User: The target is the manganese transport regulator.

Target sequence: MGKGEITATKEDYIRVIYLLSLQNENHVRSVDVAKNLQLKKSTVSESLKKLSDQKLIKYERYSSITLTPEGKLLGSTLTYKHRVIEVFLHKTLGIPVTAVHREADKLEHAFSDQTIIKLASFLNFPKEDPHGNAIVLNTTGTKYEPKK

Starting minibinder: QKFDFSFFDPDNDKLRAAAAMAYIFYESSENSGNKKTLKKLAKFIKSILDEDELPKFKKFMKDNGFFDDFIDLLDQ

Here is the predicted structure of the unmutated complex.
């Protein structure tokens, strides 16, 4: 049976590719994505092809995965959303740091970009998530435009 | 106790987010007697829901067996 198999959404892929691109100066390999998502390489390859067809990444056999401008903006927006939700879960609801990532995964798809901004405002625009990672929003091409 | 977000106004992300947050609190805190946490959650939910939306959220909460004291906090 397929017990232990982890499924991932299009958004999970884009967020992982985005974070890996920040760490590796935009050099992201499909094996790194597969390892990070705990998925088989064949499953990842199929999903990467779909993302490429949707113009969110550029993906060629034996080369690095790169985000398109739209893909990068989506990845940065998803990362911002995820990190703001983690602060809410930890600071407001008291969820332990060890569990906030998993719980934020459940919530992030329920929030629009505008609702996330209201949440960030409620939290007084936190600068770091519970793990110490910076909370930064890239506004190029996003539907969200931050208020200064 | 089953929470079903799919029927709760699928086109209104604020209502879905409010429902999801209530679900997470209920799932993760059987020590829901933490009144300070409940007040913070209620305050945020009130801050994102309009006059038309808040009654819909309260009905959802009541229909799904949430505690009356949490519902009362939404009225404050």
């Amino acid at each position: 049976m397929g017990k232990g198999e982890i499924t991932a959404t299009k958004e999970d892929y884009i967020r992982v590719i985005y974070l890996l691109s920040l760490q590796n100066e935009n050099h992201v390999r499909s094996v790194d994505v597969a390892k990070n998502l705990q998925l088989k390489k064949s499953t990842v390859s199929e999903s990467l092809k779909k993302l490429s067809d949707q113009k969110l990444i550029k993906y060629e056999r034996y080369s690095s995965i790169t985000l398109t401008p739209e893909g990068k903006l989506l990845g940065s927006t998803l990362t911002y959303k995820h990190r703001v939700i983690e602060v809410f879960l930890h600071k407001t609801l008291g969820i332990p740091v060890t569990a906030v990532h998993r719980e934020a995964d459940k919530l992030e798809h329920a929030f629009s970009d505008q609702t996330i901004i209201k949440l960030a405002s409620f939290l007084n625009f936190p600068k770091e998530d519970p793990h110490g990672n910076a909370i930064v929003l890239n506004t190029t091409g996003t539907k969200y435009e931050p208020k200064k | 106790q089953k929470f079903d977000f799919s029927f709760f106004d699928p086109d209104n992300d604020k209502l879905r987010a409010a429902a999801a947050m209530a679900y997470i609190f209920y799932e993760s805190s059987e020590n829901s007697g933490n009144k300070k946490t409940l007040k913070k959650l209620a305050k945020f939910i009130k801050s994102i829901l309009d006059e038309d939306e808040l009654p819909k959220f309260k009905k959802f909460m009541k229909d799904n067996g949430f505690f009356d004291d949490f519902i009362d906090l939404l009225d404050q």

All structures and binding effects discussed here are model predictions, not experimental findings.

Do the binder changes D13V in helix 1 and L41Y in helix 2 weaken binding?

Reply: The starting binder has no reliable placement on the target, so neither old residue has assignable contacts. Yes, predicted binding weakens. The variant cannot be placed either, leaving the drop unexplained. The starting sequence remains the working design.

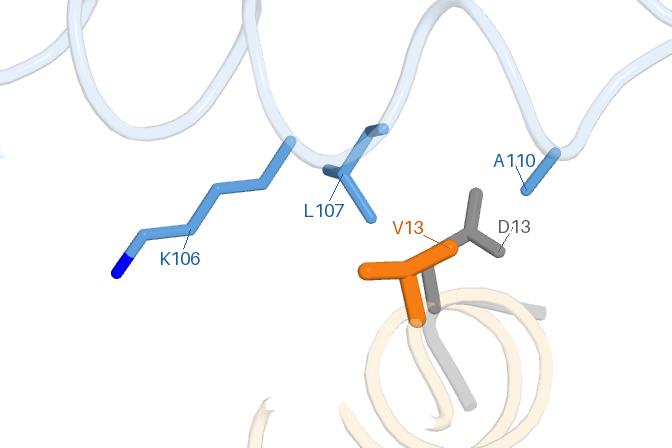
D13V near target K106, L107 and A110, with the old binder laid onto the new pose, the old side chain gray, the new one orange and target residues blue. In every panel, a dashed line is a polar contact in that particular model; the description keeps to bonds found in a majority of the models.

User: Is the effect of K14D and I24T, both in helix 1, positive, negative or null?

Reply: Again, the old contacts are unknown. The predicted effect is strongly positive, and this becomes the working design. D14 hydrogen-bonds to target T115 and forms a salt bridge with K118, while T24 rests against target L93 and L107. Reversing the charge may turn repulsion into attraction, and threonine may fit better than the larger isoleucine, but their contributions cannot be separated.

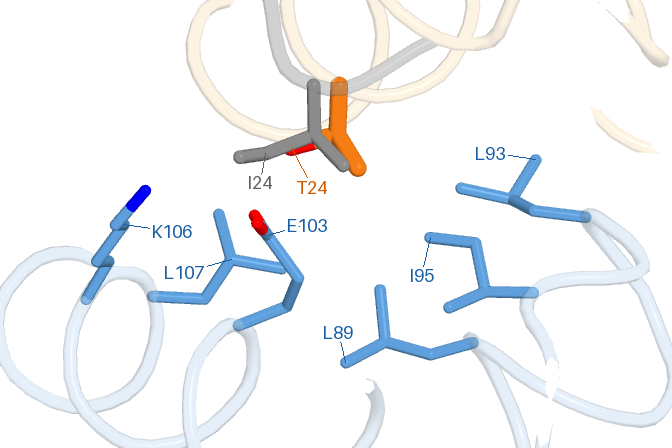
I24T among target L89, L93, I95, E103 and L107.

User: Following A20S, M21R and L41M, how does the binder compare with the working design?

Reply: A20 grazes target L107 and A110, M21 lies against target F88 and F111, and L41 also meets F88. The variant is predicted to bind far worse, with no dependable pose. Burying a charged arginine against aromatic rings is one plausible cause.

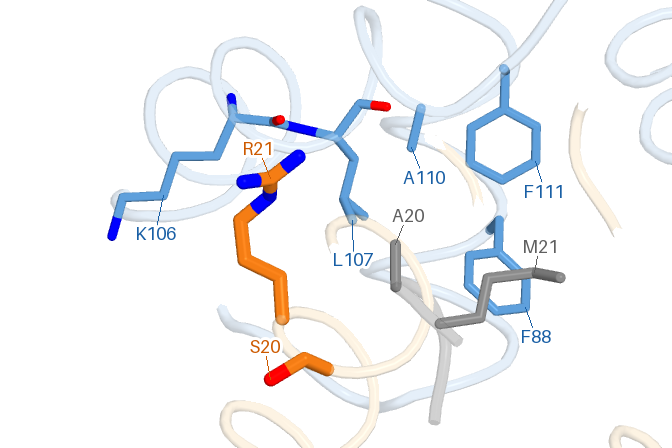
M21R and A20S laid onto the earlier pose, near target F88, L107, A110 and F111.

User: Evaluate the effect of D14E, A20I and I48T on affinity.

Reply: D14 engages target T115 and K118, A20 brushes target L107 and A110, and I48 in helix 2 leans on K118. Predicted affinity falls sharply, and the placement becomes uncertain. Glutamate may overreach its partners, isoleucine may crowd the interface, or threonine may offer too little nonpolar surface.

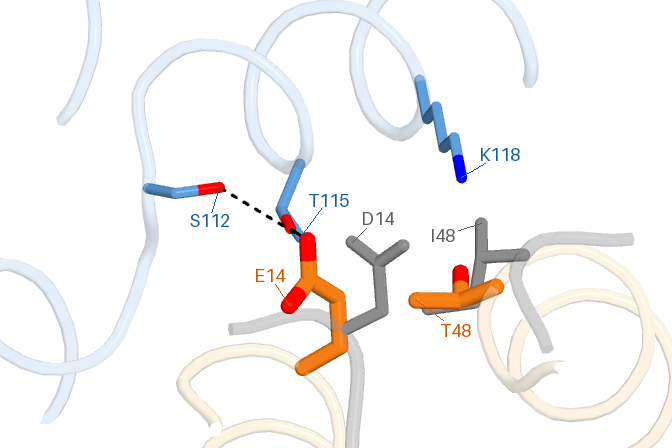
D14E and I48T beside target S112, T115 and K118.

User: Suppose D14V, N31P and I48V go in. What happens to binding?

Reply: D14 and I48 both meet target K118, and D14 also bonds to T115. N31 touches target L93 and hydrogen-bonds to its backbone. Modelled binding decreases greatly, leaving no trustworthy contacts. Valine cannot replace aspartate's polar bonds and proline tends to disrupt helices, so either could contribute.

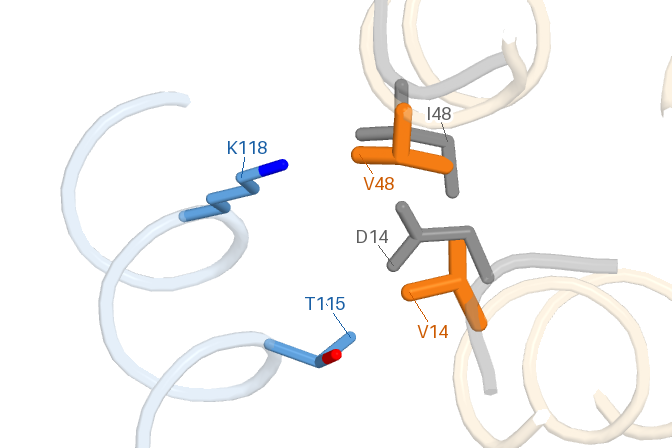
D14V and I48V beside target T115 and K118.

User: Do D13N and A17V weaken binding?

Reply: In helix 1, D13 rests on target S112 and A17 on target F111. Yes, predicted binding is much weaker, and the binder has no settled position. Branched valine may not fit where alanine does, although losing the charge at 13 could also matter.

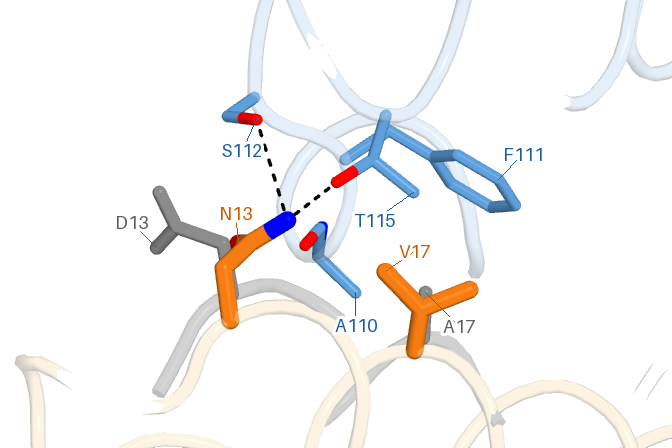
A17V and D13N near target A110, F111, S112 and T115.

User: Is the effect of K40I and K43E positive, negative or null?

Reply: In helix 2, K40 contacts target T92, and K43 just reaches target F122. The predicted effect is essentially null, so neither change is kept. I40 retains T92 and adds F122, while E43 still only skims F122. These positions probably lie at a tolerant edge of the interface.

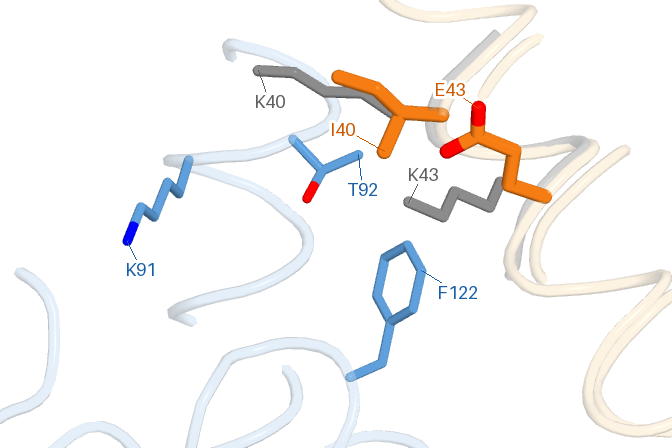
K40I and K43E near target K91, T92 and F122.

User: After A17V, A20V and T24S, how does binding compare with the working design?

Reply: A17 meets target F111, A20 lightly touches target L107 and A110, and T24 sits against target L93 and L107. Computed binding is far worse, without a reliable pose. Both designs containing A17V fare badly, suggesting limited room there, though neither isolates it.

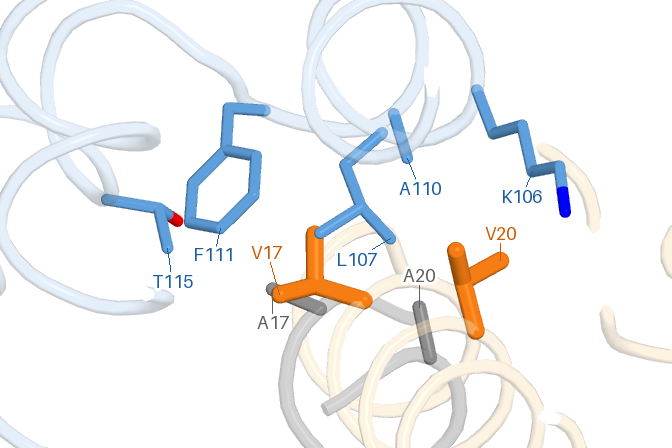
A17V and A20V near target L107, A110 and F111.

User: Evaluate what S28Q and T37N do to affinity.

Reply: S28 in helix 1 has no consistent partner, and T37 in the following loop touches target L93. Predicted affinity increases, and both changes enter the working design. Q28 reaches target I95, while N37 lies against target T92. Glutamine's length may extend the interface, though the altered loop contact could help too.

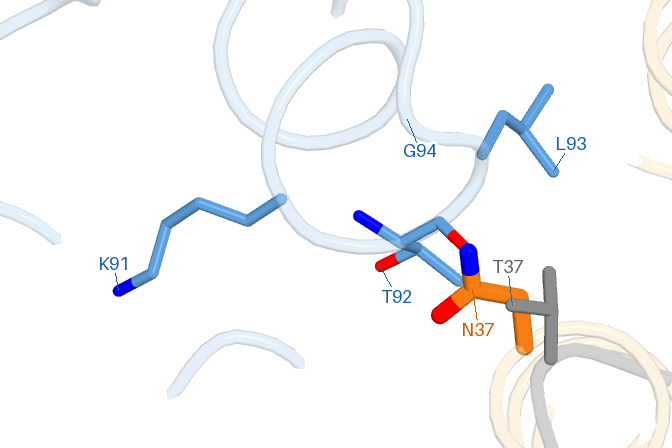
T37N beside target K91, T92, L93 and G94.

User: If Q28N and K40M are introduced, what happens to binding?

Reply: Q28 contacts target I95, and K40 contacts target T92. Predicted binding stays about level, and the working design stands. N28 still reaches I95, so a shorter amide seems adequate. M40 trades T92 for target F122, perhaps an even exchange.

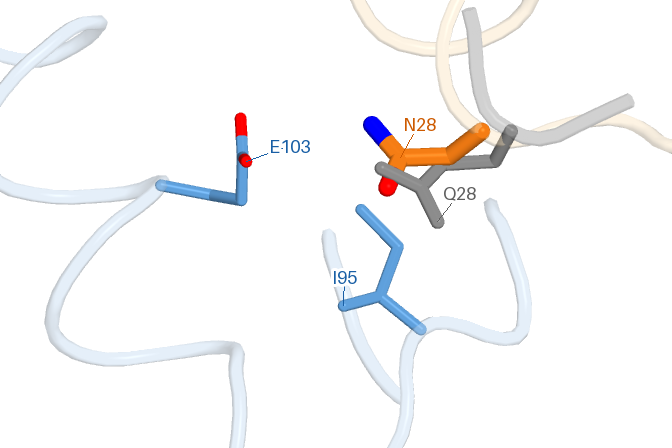
Q28N near target I95 and E103.

User: Do R16A and F25S weaken binding?

Reply: Both lie in helix 1, with R16 against target A110 and F25 against target L93. Yes, binding is predicted to weaken severely, and no clear pose remains. Both replacements are much smaller, so lost packing is a likely reason.

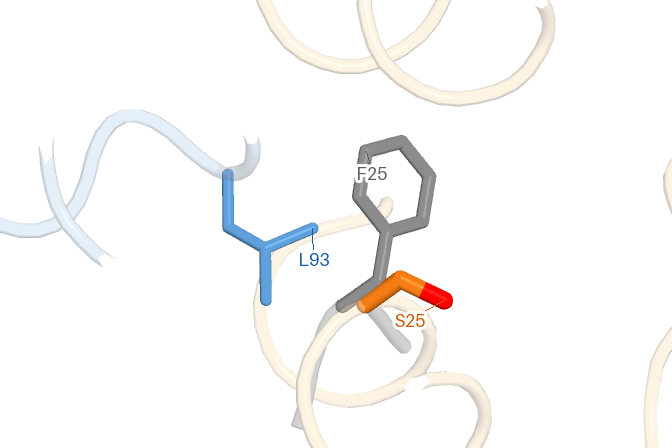
F25S beside target L93.

User: Is the effect of S29F and I48L positive, negative or null?

Reply: S29 in helix 1 makes no lasting contact, while I48 touches target K118. The computed effect is positive, and both changes are carried forward. F29 covers target L93 and I95, and L48 keeps K118 while adding target T115. Broader nonpolar packing at either site could explain the gain.

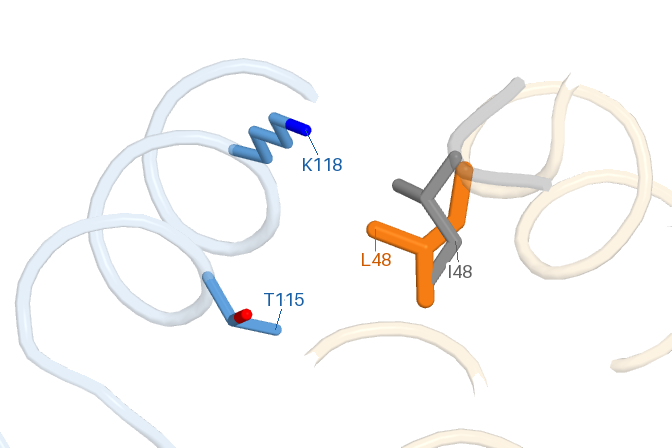
I48L beside target T115 and K118.

User: With F25E and L48Y, how does the binder compare with the working design?

Reply: F25 rests on target L93, and L48 on target T115 and K118. The variant is expected to bind far worse and cannot be placed reliably. Glutamate would bring charge to a greasy patch, and tyrosine may be too bulky at 48.

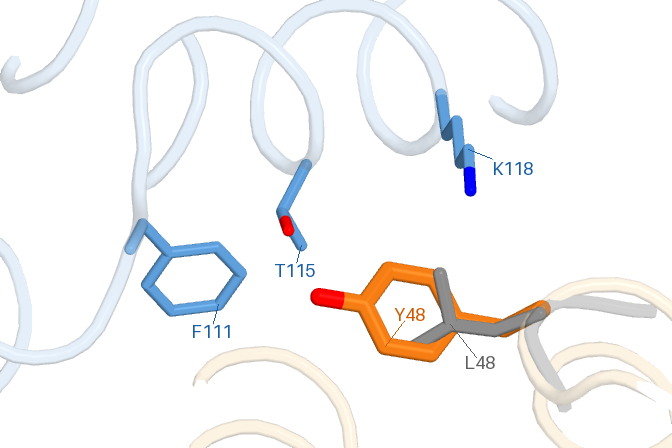
L48Y laid onto the earlier pose, near target F111, T115 and K118.

User: Evaluate the effect of M21W and Q28K on affinity.

Reply: M21 nestles against target F88 and F111. Q28 now touches target I95 and E103, hydrogen-bonding to the latter. Modelled affinity drops steeply, and the new contacts are uncertain. Tryptophan may overfill the space beside the two rings, though replacing glutamine could also cost something.

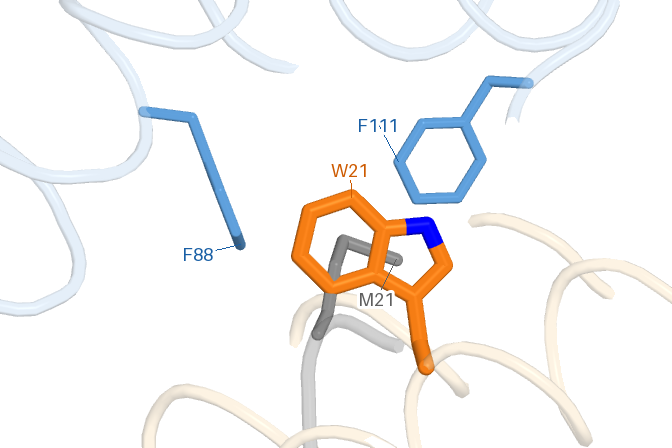
M21W beside target F88 and F111.

User: Say the binder takes F5T, D14L and F44I. What happens to binding?

Reply: Loop residue F5 has no regular target partner. D14 bonds to target T115 and K118, and F44 in helix 2 presses on target K118, L119 and F122. Predicted binding decreases greatly, with no well-defined pose. Losing the salt bridge, the broad aromatic surface or both could be responsible.

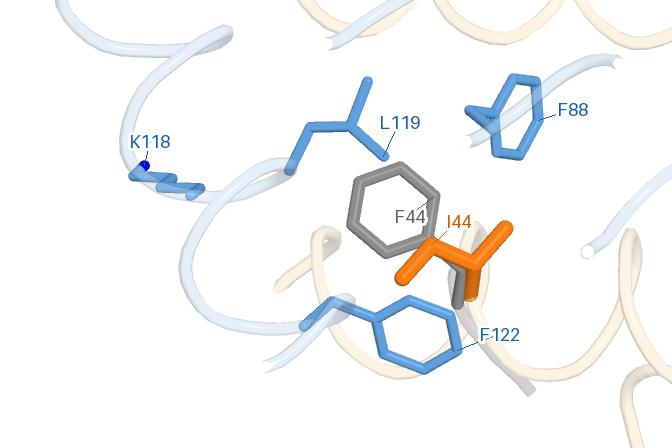
F44I laid onto the earlier pose, near target F88, K118, L119 and F122.

User: Do F25L and L48K weaken binding?

Reply: F25 meets target L93, while L48 meets target T115 and K118. Yes, the predicted loss is large, and the placement is unresolved. Lysine may be repelled by target K118, and leucine may not fill the space left by the ring at 25.

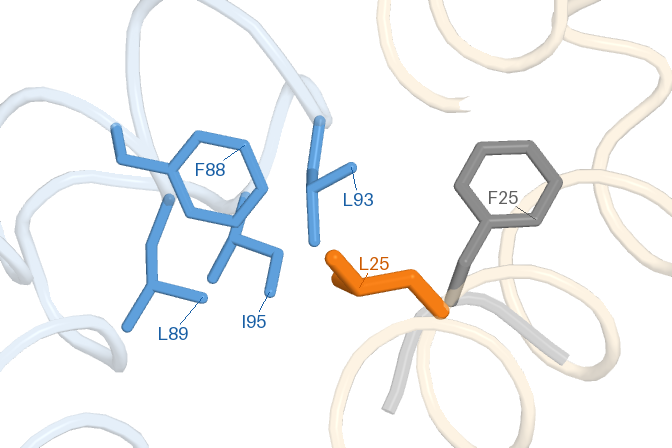
F25L laid onto the earlier pose, near target F88, L89, L93 and I95.

User: Is the effect of S6D, N31D and K58I positive, negative or null?

Reply: S6 is in a loop, N31 in helix 1 and K58 in helix 3. None consistently touches the target in the working design, where N31 no longer holds target L93. The predicted effect is about null, and the changes are not kept. The replacements gain no stable contacts, which probably explains the tolerance.

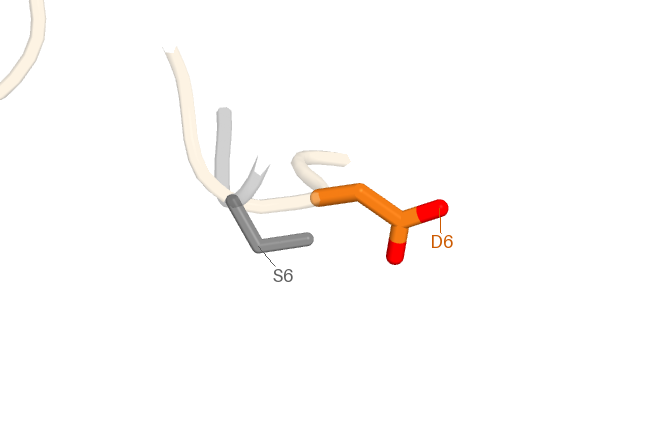
S6D, with no target residue close enough to be drawn.

User: Following D9P, M21L and L41F, how does the binder compare with the working design?

Reply: Loop residue D9 has no persistent contact, M21 touches target F88 and F111, and L41 touches target F88 and L93. The variant is predicted to bind better and becomes the working design. P9 likewise lacks a partner, L21 keeps both rings, and F41 retains only L93. Elsewhere, T24 gains target E103, F44 gains target F88, and N37 hydrogen-bonds to the backbone of target T92. The hydrophobic core may settle more snugly, and proline may stiffen its loop, but no single change can be credited.

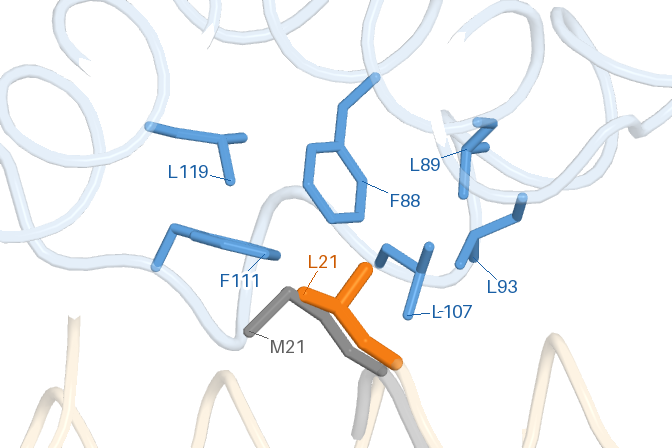
M21L among target F88, L89, L93, L107, F111 and L119.

User: Which design is best overall, and what does this target want from a binder?

Reply: The best is that working design, carrying D9P, K14D, M21L, I24T, S28Q, S29F, T37N, L41F and I48L. It is predicted to bind far better than the start, with a confidently modelled interface.

Final sequence: QKFDFSFFPPDNDDLRAAAALAYTFYEQFENSGNKKNLKKFAKFIKSLLDEDELPKFKKFMKDNGFFDDFIDLLDQ

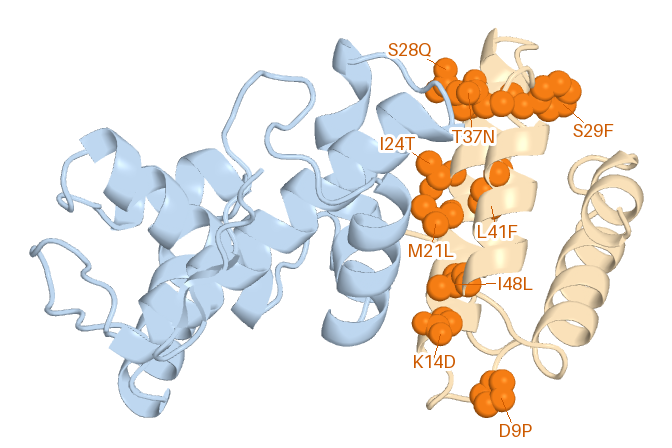
The whole final complex, with the target pale blue, the binder pale orange and side chains that differ from the start as orange spheres.

The predictions favor two helices covering the target's hydrophobic patch. Binder L21 meets target F88 and F111, binder F25 and F41 meet target L93, and binder F44 spans target F88, L119 and F122. Compact residues appear to suit the nearby binder positions: alanine at 17 and 20, and threonine at 24. Binder F29 arrives with a gain but is not among the final contacts, so its role is less certain.

Around this core, the favored binder has aspartate at 14 bonding to target T115 and K118, with leucine at 48 alongside, and an amide at 28 against target I95. Binder D13 hydrogen-bonds to target S112, while binder R16, N37 and K40 bond to the target backbone at A110, T92 and K91, respectively. Binder positions 40 and 43 appear tolerant. Binder E27 sits near the like charge of target E103, a possible liability that no design tests.

Because the changes come in groups, the cautions are inferences. The predictions disfavor binders that replace D14, enlarge A17 or A20, put charge or great bulk at 21 or 48, or give up the aromatic rings at 25 and 44.